# Substitutions in a nanobody against HxsD

The target was the His-Xaa-Ser system protein HxsD from the DPANN group, possibly a single domain of it.

Target sequence: MCLENVNIDEKSKTMTVKLNPQLYSSSCVMRASYRFTDDFNVKVDGDPMSELEVRFSPKEEEDNPSEKDWRDLVDVFYNELIHTNVEEEQARRYADTRNALIGAAMKTIIEVPHKKKEKVAEK

Starting nanobody, numbered sequentially along the chain: DVQLVESGGGVVQPGGSLRLSCVASGYLLSLYDYGWYRQAPGKEREKVAHIDISLETDYADSAKGRFTISRDESKNTVYLQMNSLRPEDTAAYYCRAGLNMVGKDYWGQGTLVTVSS

A model of the two together, with the target as the first chain:
């Protein structure tokens, strides 16, 4: 299979996926890749500021994946990346909302006790 | 690792029906092929039905027209609907999950089906 960012090397029995870290953070890539480590050797490498690389290979020398096997693996890996990315985005949104609510509550507490001084910590 | 738990076996009269369930747990369940196998006393284990990741199915001649394999990915469950059961269908039925590209096979504990008057 010859997708622009996917390379299959049948001689070495490896599949390499290159990923844009602006689309998939290093955290997202590591978490998604971890789910494959029971079944495959997985190596994550590269520069988290420019290009990440994930390489898959069989754990046993007698295993000989076909082109269809690698294609199925790529599809499952991209689905895991997307799923992980959505989970991280949802967690970030909850954290932002929670931090905004805590900030509003803290501001109310501070302003009520210091009505006379009104010297708000505007710094 | 994949774990498989079968259920739904029992005793039924000839001509009856049973539905076997196989609940899978683990990682990458959508990458696996699934199948039902059976083994009668004194016989070798034989394939009954198979379903691949594209949901294409395959059946042993003895099961065609009577048995249906299906998969519910939302429940990670594989079913075998068995209709028009015959005494020769009496066997232990096993669920299999296979990932051929890395030579992995997982099997359930089996569920017993007995077809008798």
């Amino acid at each position: 299979m010859c997708l622009e960012n996917v390379n299959i090397d049948e001689k070495s029995k490896t599949m390499t996926v290159k990923l844009n870290p602006q689309l998939y953070s290093s955290s997202c890539v590591m978490r998604a890749s971890y789910r494959f480590t029971d079944d495959f050797n997985v190596k994550v490498d590269g520069d988290p500021m420019s290009e990440l690389e994930v390489r898959f290979s069989p754990k046993e020398e007698e295993d000989n994946p076909s082109e269809k096997d690698w294609r199925d693996l790529v599809d499952v890996f991209y689905n895991e990346l997307i799923h992980t990315n959505v989970e991280e985005e949802q967690a970030r949104r909850y954290a932002d909302t929670r931090n905004a609510l805590i900030g509003a509550a803290m501001k109310t507490i501070i302003e009520v006790p210091h009505k006379k001084k009104e010297k708000v910590a505007e710094k | 690792d994949v774990q498989l738990v079968e259920s739904g076996g029992g005793v039924v009269q000839p001509g009856g029906s049973l539905r076997l369930s196989c609940v899978a747990s683990g990682y990458l369940l959508s990458l696996y092929d699934y199948g039902w196998y059976r083994q009668a006393p004194g016989k070798e284990r034989e394939k009954v039905a198979h379903i691949d990741i594209s949901l294409e199915t395959d059946y042993a001649d003895s099961a065609k027209g009577r048995f249906t394999i299906s998969r519910d990915e939302s429940k990670n469950t594989v079913y075998l609907q068995m209709n028009s059961l015959r005494p020769e269908d009496t066997a232990a039925y096993y669920c299999r999950a296979g990932l051929n590209m890395v030579g992995k096979d997982y099997w359930g504990q089996g569920t017993l089906v007995t077809v008798s008057s």

All structures and binding outcomes described here were predicted by computation, and none was measured.

## L28F + S30A

The L28F + S30A mutant came out behind the starting design, its parent, in the prediction. In the parent's CDR1, L28 lay against target F36, and S30 only grazed target V76. The mutant could not be placed reliably on the target, so its contacts were unknown. Phenylalanine may have been too bulky at position 28, but its effect could not be separated from that of S30A.

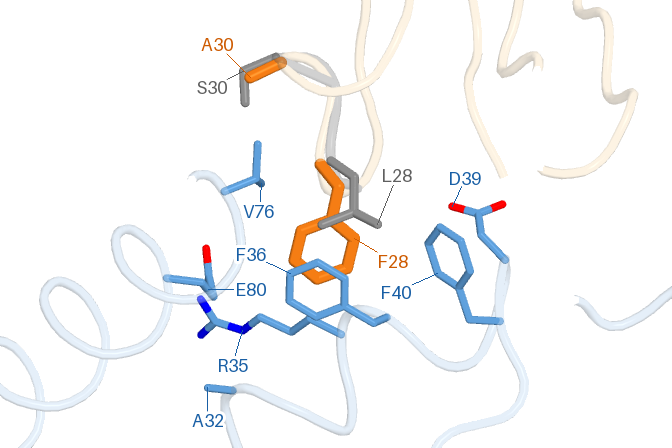
L28F + S30A near target F36 and V76, with old side chains in gray, new ones in orange and target residues in blue. Each close-up shows one of several predicted models, with close polar atoms joined by dashes; the discussion ignores those that don't recur across predictions.

## Y32P + Y106M

Y32P + Y106M was predicted to impair binding. Y32 in CDR1 had formed a hydrogen bond with target D39, which Y106 in CDR3 touched only lightly. No dependable binding geometry emerged for the mutant. Proline cannot supply that hydrogen bond and also restricts the backbone, either of which could have contributed.

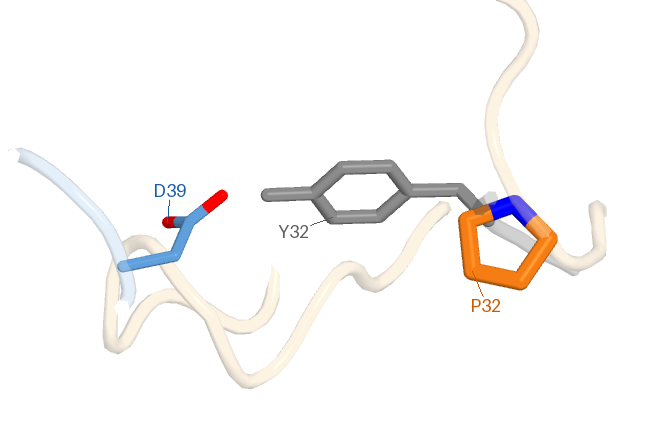
Y32P beside target D39, with the mutant laid onto the parent's pose.

## L31G + Y32F

With L31G + Y32F in CDR1, the modelled interaction got weaker. Binder L31 had rested against target F40, D72, L73 and V76, a largely hydrophobic patch. Glycine removed that side chain, while phenylalanine removed the hydroxyl that Y32 could offer target D39. The mutant's position on the target was uncertain, and either loss might have been responsible.

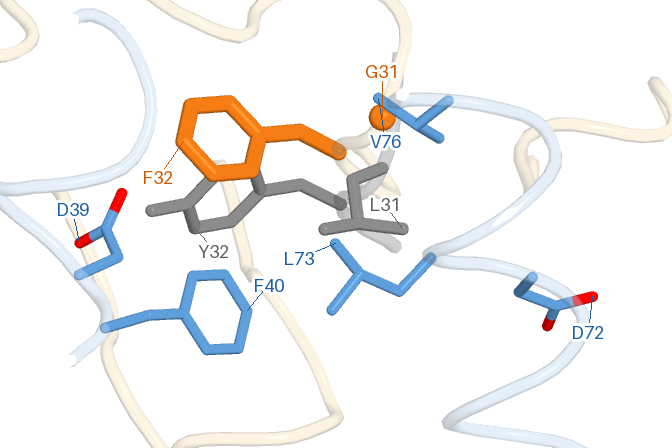
L31G + Y32F with target D39, F40, D72, L73 and V76.

## I53Y + V102R

The I53Y + V102R pair was expected to reduce affinity. I53 in CDR2 had contacted target D72, and V102 in CDR3 had contacted target F40. Both substitutions replaced compact aliphatic side chains with larger, more polar ones. The prediction did not settle on a complex, which left the cause open, and the starting design remained the parent.

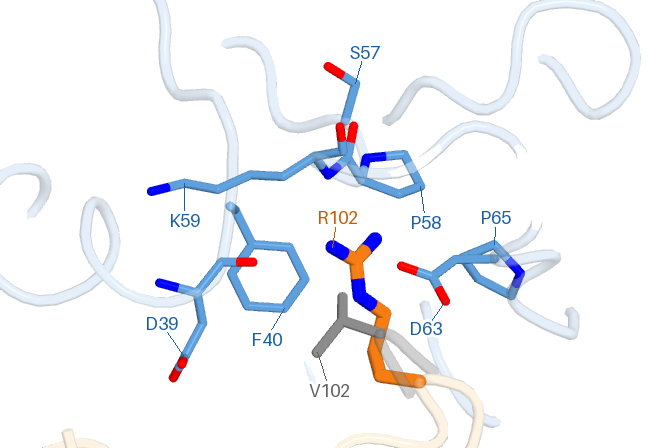
V102R near target D39, F40, D63 and P65, with the mutant laid onto the parent's pose.

## I53R + L55F

I53R + L55F in CDR2 was predicted to improve binding. Isoleucine had merely rested against target D72, whereas R53 kept that contact and formed salt bridges with target D69 and D72, although it also approached the like-charged target K68. Neither leucine nor phenylalanine at position 55 made a consistent target contact.

Elsewhere, binder L31 lost contact with target F40, binder M101 lost target W70, and the hydrogen bond from binder Y32 to target D39 disappeared. Placing a positive charge between the acidic residues probably outweighed these losses, though L55F was not tested separately. This mutant became the parent.

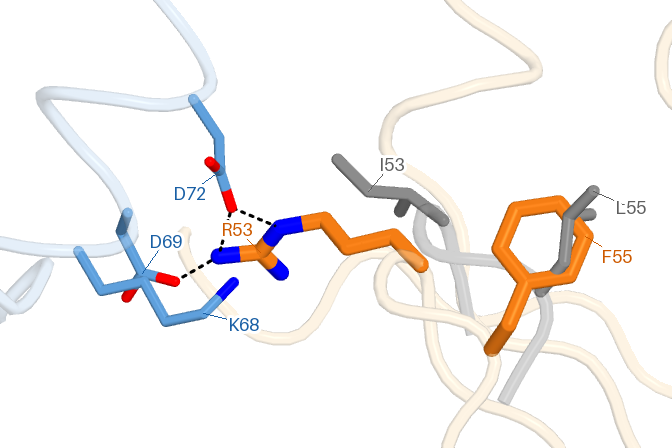
I53R + L55F with target K68, D69 and D72.

## L31D + Y32L

The modelled interaction became much weaker with L31D + Y32L, and the mutant had no well-defined placement. In the parent, L31 lay against target D72, L73 and V76, while Y32 now only brushed target D39. Aspartate would bring a negative charge next to both hydrophobic side chains and an acidic one, a plausible mismatch, although Y32L may also have mattered.

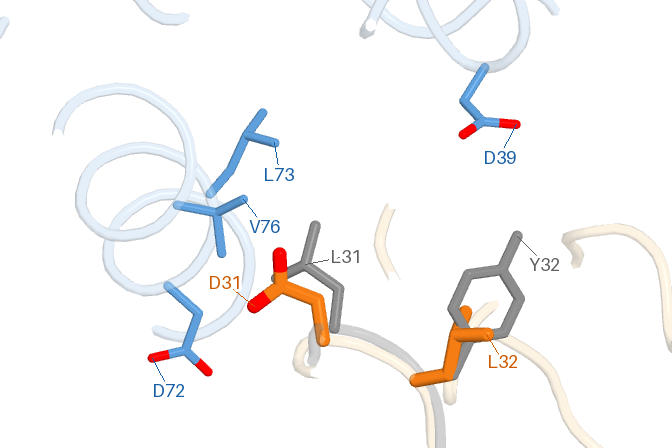
L31D + Y32L near target D39, D72, L73 and V76, with the mutant laid onto the parent's pose.

## R53S + M101R

R53S + M101R came out far behind in the prediction, with no trustworthy model of the complex. Serine lacked the charge and reach with which R53 had paired with target D69 and D72. In CDR3, arginine replaced a methionine that had lain against target F40, P65 and D69. A positive charge at position 101 evidently did not make up for the one removed at 53.

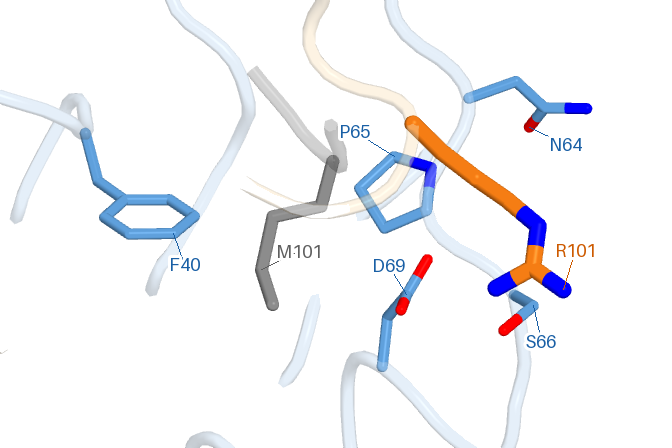
M101R near target F40, P65 and D69, with the mutant laid onto the parent's pose.

## R53I + M101F

R53I + M101F was expected to lower affinity. I53 still touched target D72, but the salt bridges were gone. F101 kept methionine's contacts and extended to target P58, W70 and L73. Binder L28 also gained target R35 and E80, and binder L31 regained target F40. The wider packing apparently did not compensate for the lost charge pairing, though the value of F101 alone remained unknown.

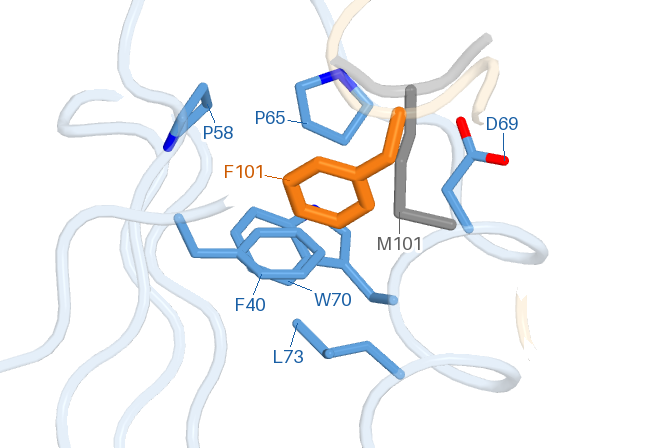
M101F with target F40, P58, P65, D69, W70 and L73.

## L99K

The single CDR3 substitution L99K weakened the modelled interaction. Leucine had rested against target D39, and lysine formed a salt bridge with it instead. The contacts did not explain why this favorable-looking exchange fell short. One possibility was that D39, already paired with binder K104 in the starting design, gained too little from another lysine to repay the cost of desolvating it.

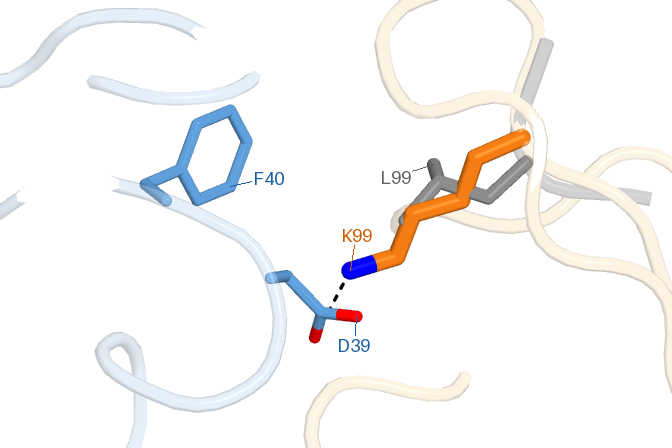
L99K with target D39 and F40.

## R53S

On its own, R53S was predicted to impair binding severely. Without the arginine that had bridged to target D69 and D72, the nanobody could no longer be positioned with confidence. This mutant isolated position 53 as important to the parent's predicted binding, and showed that M101R was not needed for a large drop like the earlier one.

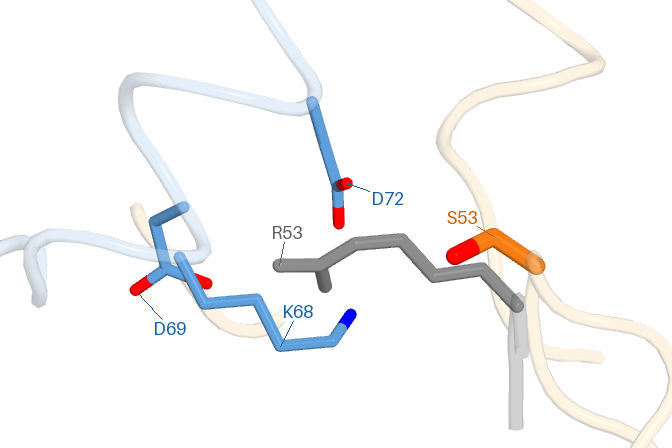
R53S with target K68, D69 and D72.

## Y32N + R53K

Y32N + R53K finished behind the parent in the prediction. N32 had no consistent target contact, where tyrosine had grazed target D39. K53 kept the salt bridge with target D69 and still touched target D72, but no longer formed a salt bridge with it. The close approach to target K68 disappeared, and binder M101 regained target W70. Arginine's broad guanidinium group may have spanned the two aspartates better than lysine's amine, although Y32N could have shared in the decline.

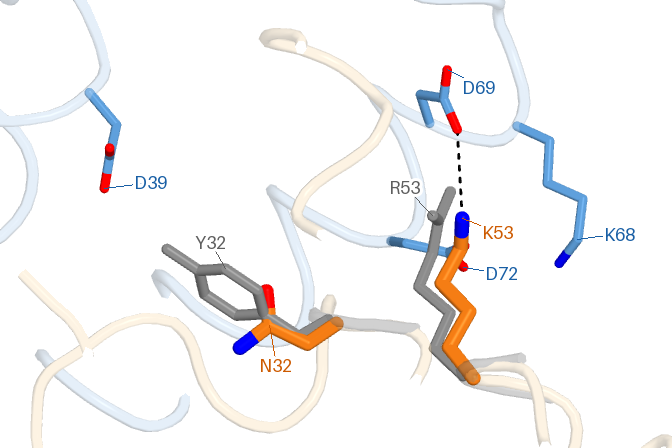
Y32N + R53K with target D39, K68, D69 and D72.

## S30E + S54D

The modelled interaction got stronger with S30E + S54D. In CDR1, the longer E30 lay against target V76, which serine had scarcely reached. In CDR2, D54 turned a marginal contact with target K68 into a salt bridge, while also coming near the like-charged target D72. Binder R53 and D54 thus offered opposite charges to a stretch of helix bearing both acidic and basic residues. Either substitution could have supplied the gain, and both were carried forward in the new parent.

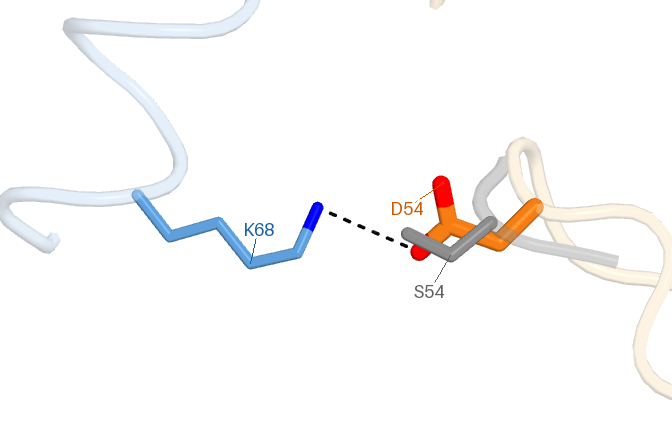
S54D with target K68.

## M101Y

M101Y was expected to reduce affinity, although tyrosine contacted the same target residues as methionine: F40, P65 and D69. Binder Y32 and Y106 gained hydrogen bonds to target D39, binder L99 took over from V102 against target F40, and binder D54 was no longer close to target D72. These changes gave no clear reason for the decline. The flexible methionine may simply have fitted the site better than a rigid ring.

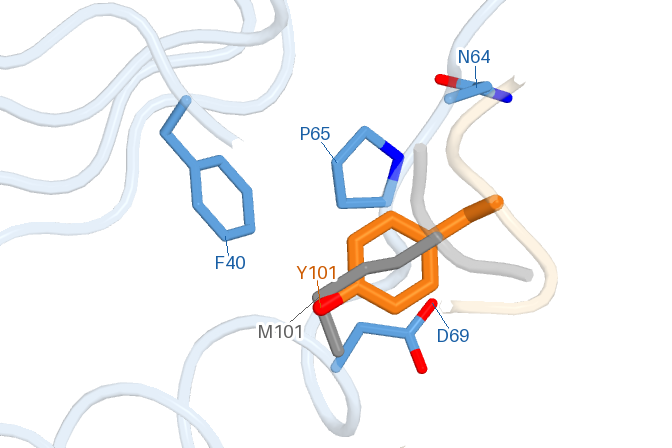
M101Y with target F40, N64, P65 and D69.

## R53Q + M101I

A large loss of predicted affinity followed R53Q + M101I, and the mutant's binding mode was unresolved. Neutral glutamine could not reproduce the salt bridges to target D69 and D72, consistent with the earlier replacements of R53. Isoleucine, shorter than methionine and branched, may also have fitted less well against target F40, P65 and D69.

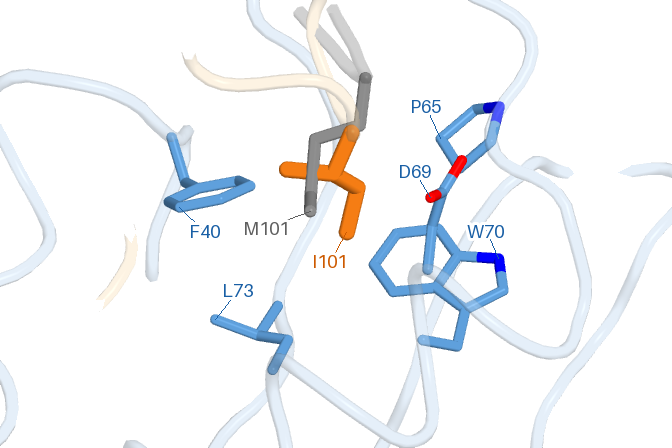
M101I with target F40, P65, D69, W70 and L73.

## E30F + L31I

E30F + L31I made the modelled interaction much weaker. E30 had contacted target V76, and L31 had contacted target D72, L73 and V76. The mutant gave no reliable complex, even though both new side chains were hydrophobic. The ring at position 30 or the shifted branch point at 31 may have disturbed the fit of CDR1.

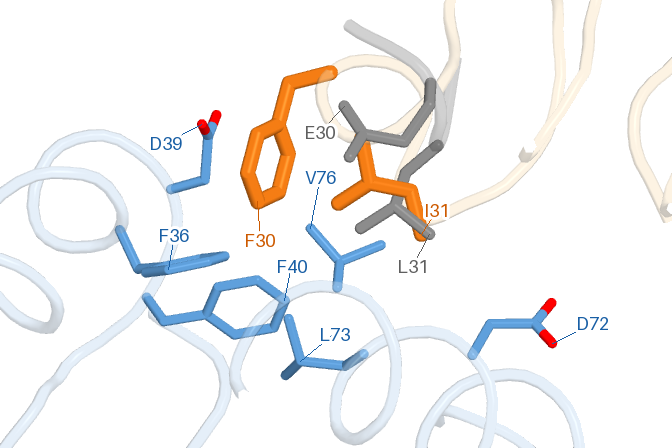
E30F + L31I with target F36, F40, D72, L73 and V76.

## E30Y

E30Y alone came out behind in the prediction. Tyrosine only skimmed target V76, against which glutamate had rested, and a new contact between binder V102 and target D39 did not offset the change. The larger side chain thus made less contact, suggesting that position 30 was better served by a long, flexible residue than by a ring.

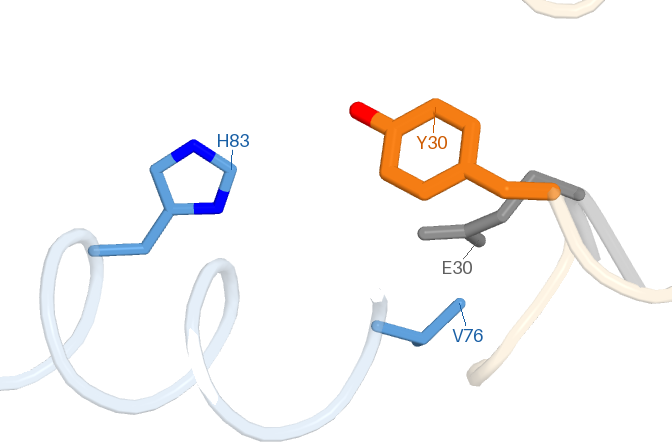
E30Y with target V76 and H83.

## Y27F

The CDR1 substitution Y27F was predicted to improve binding greatly. Tyrosine had lain against target R35, whereas phenylalanine contacted both R35 and target F36. Removing the hydroxyl probably allowed the ring to settle closer to this aromatic surface without burying a polar group.

Binder V102 gained a contact with target D39 as binder L99 lost one. Framework residue D1 gave up its backbone hydrogen bond to target D38, but also escaped that residue's like charge. This mutant became the parent.

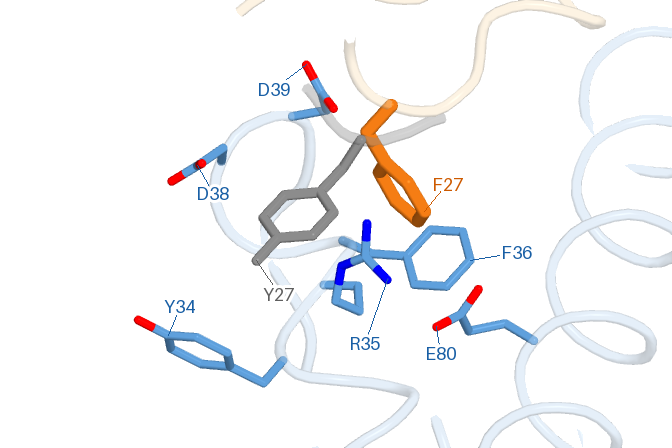
Y27F with target Y34, R35, F36 and D38.

## L28F + L31V

L28F + L31V was expected to reduce affinity sharply. F28 kept leucine's contacts with target F36 and D39 and added target V76. The shorter V31 retained only target D72, losing L73 and V76, and binder F27 lost target F36. Binder D1 again approached the like-charged target D38, while binder Y106 gained a hydrogen bond to target D39. The exchange appeared to disrupt the hydrophobic packing of CDR1, but neither substitution could be blamed alone.

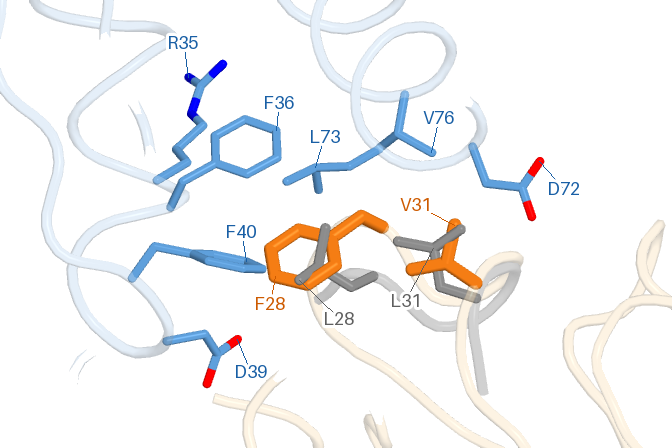
L28F + L31V with target R35, F36, D39, D72, L73 and V76.

## Final design and the target's preferences

The best design carried Y27F + S30E + I53R + S54D + L55F. It came out far ahead of the starting nanobody in the prediction, and its interface was modelled with confidence.

Final sequence: DVQLVESGGGVVQPGGSLRLSCVASGFLLELYDYGWYRQAPGKEREKVAHIDRDFETDYADSAKGRFTISRDESKNTVYLQMNSLRPEDTAAYYCRAGLNMVGKDYWGQGTLVTVSS

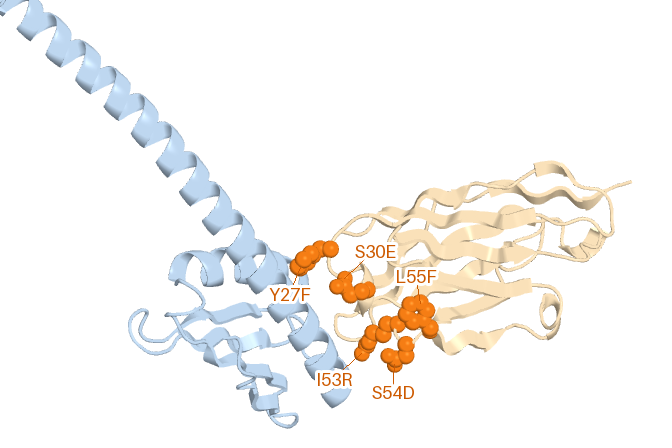
The whole final complex, with the target in pale blue, the binder in pale orange and side chains that differ from the start as orange spheres.

The predictions favored closely fitted hydrophobic side chains in CDR1: phenylalanine at 27 against target R35 and F36, leucine at 28 against target F36 and D39, and leucine at 31 against target D72, L73 and V76. Glutamate was preferred to tyrosine at 30, beside target V76. Every mutant that replaced L28 or L31 was predicted to bind less well, although each carried a second substitution.

In CDR2, the predictions favored complementary charges: arginine at 53 for target D69 and D72, and probably aspartate at 54 for target K68. F55 had no demonstrated role. In CDR3, the retained arrangement placed methionine at 101 against target F40, P65 and D69, and valine at 102 against target D39 and F40. K104, which was never varied, formed a salt bridge with target D39 and a hydrogen bond to the backbone of target D38.

The clearest changes to avoid, according to the single substitutions, were serine at 53, tyrosine at 27, 30 or 101, and lysine at 99. Extra bulk or an added salt bridge did not by itself improve predicted binding, and fit to the local surface appeared to matter more.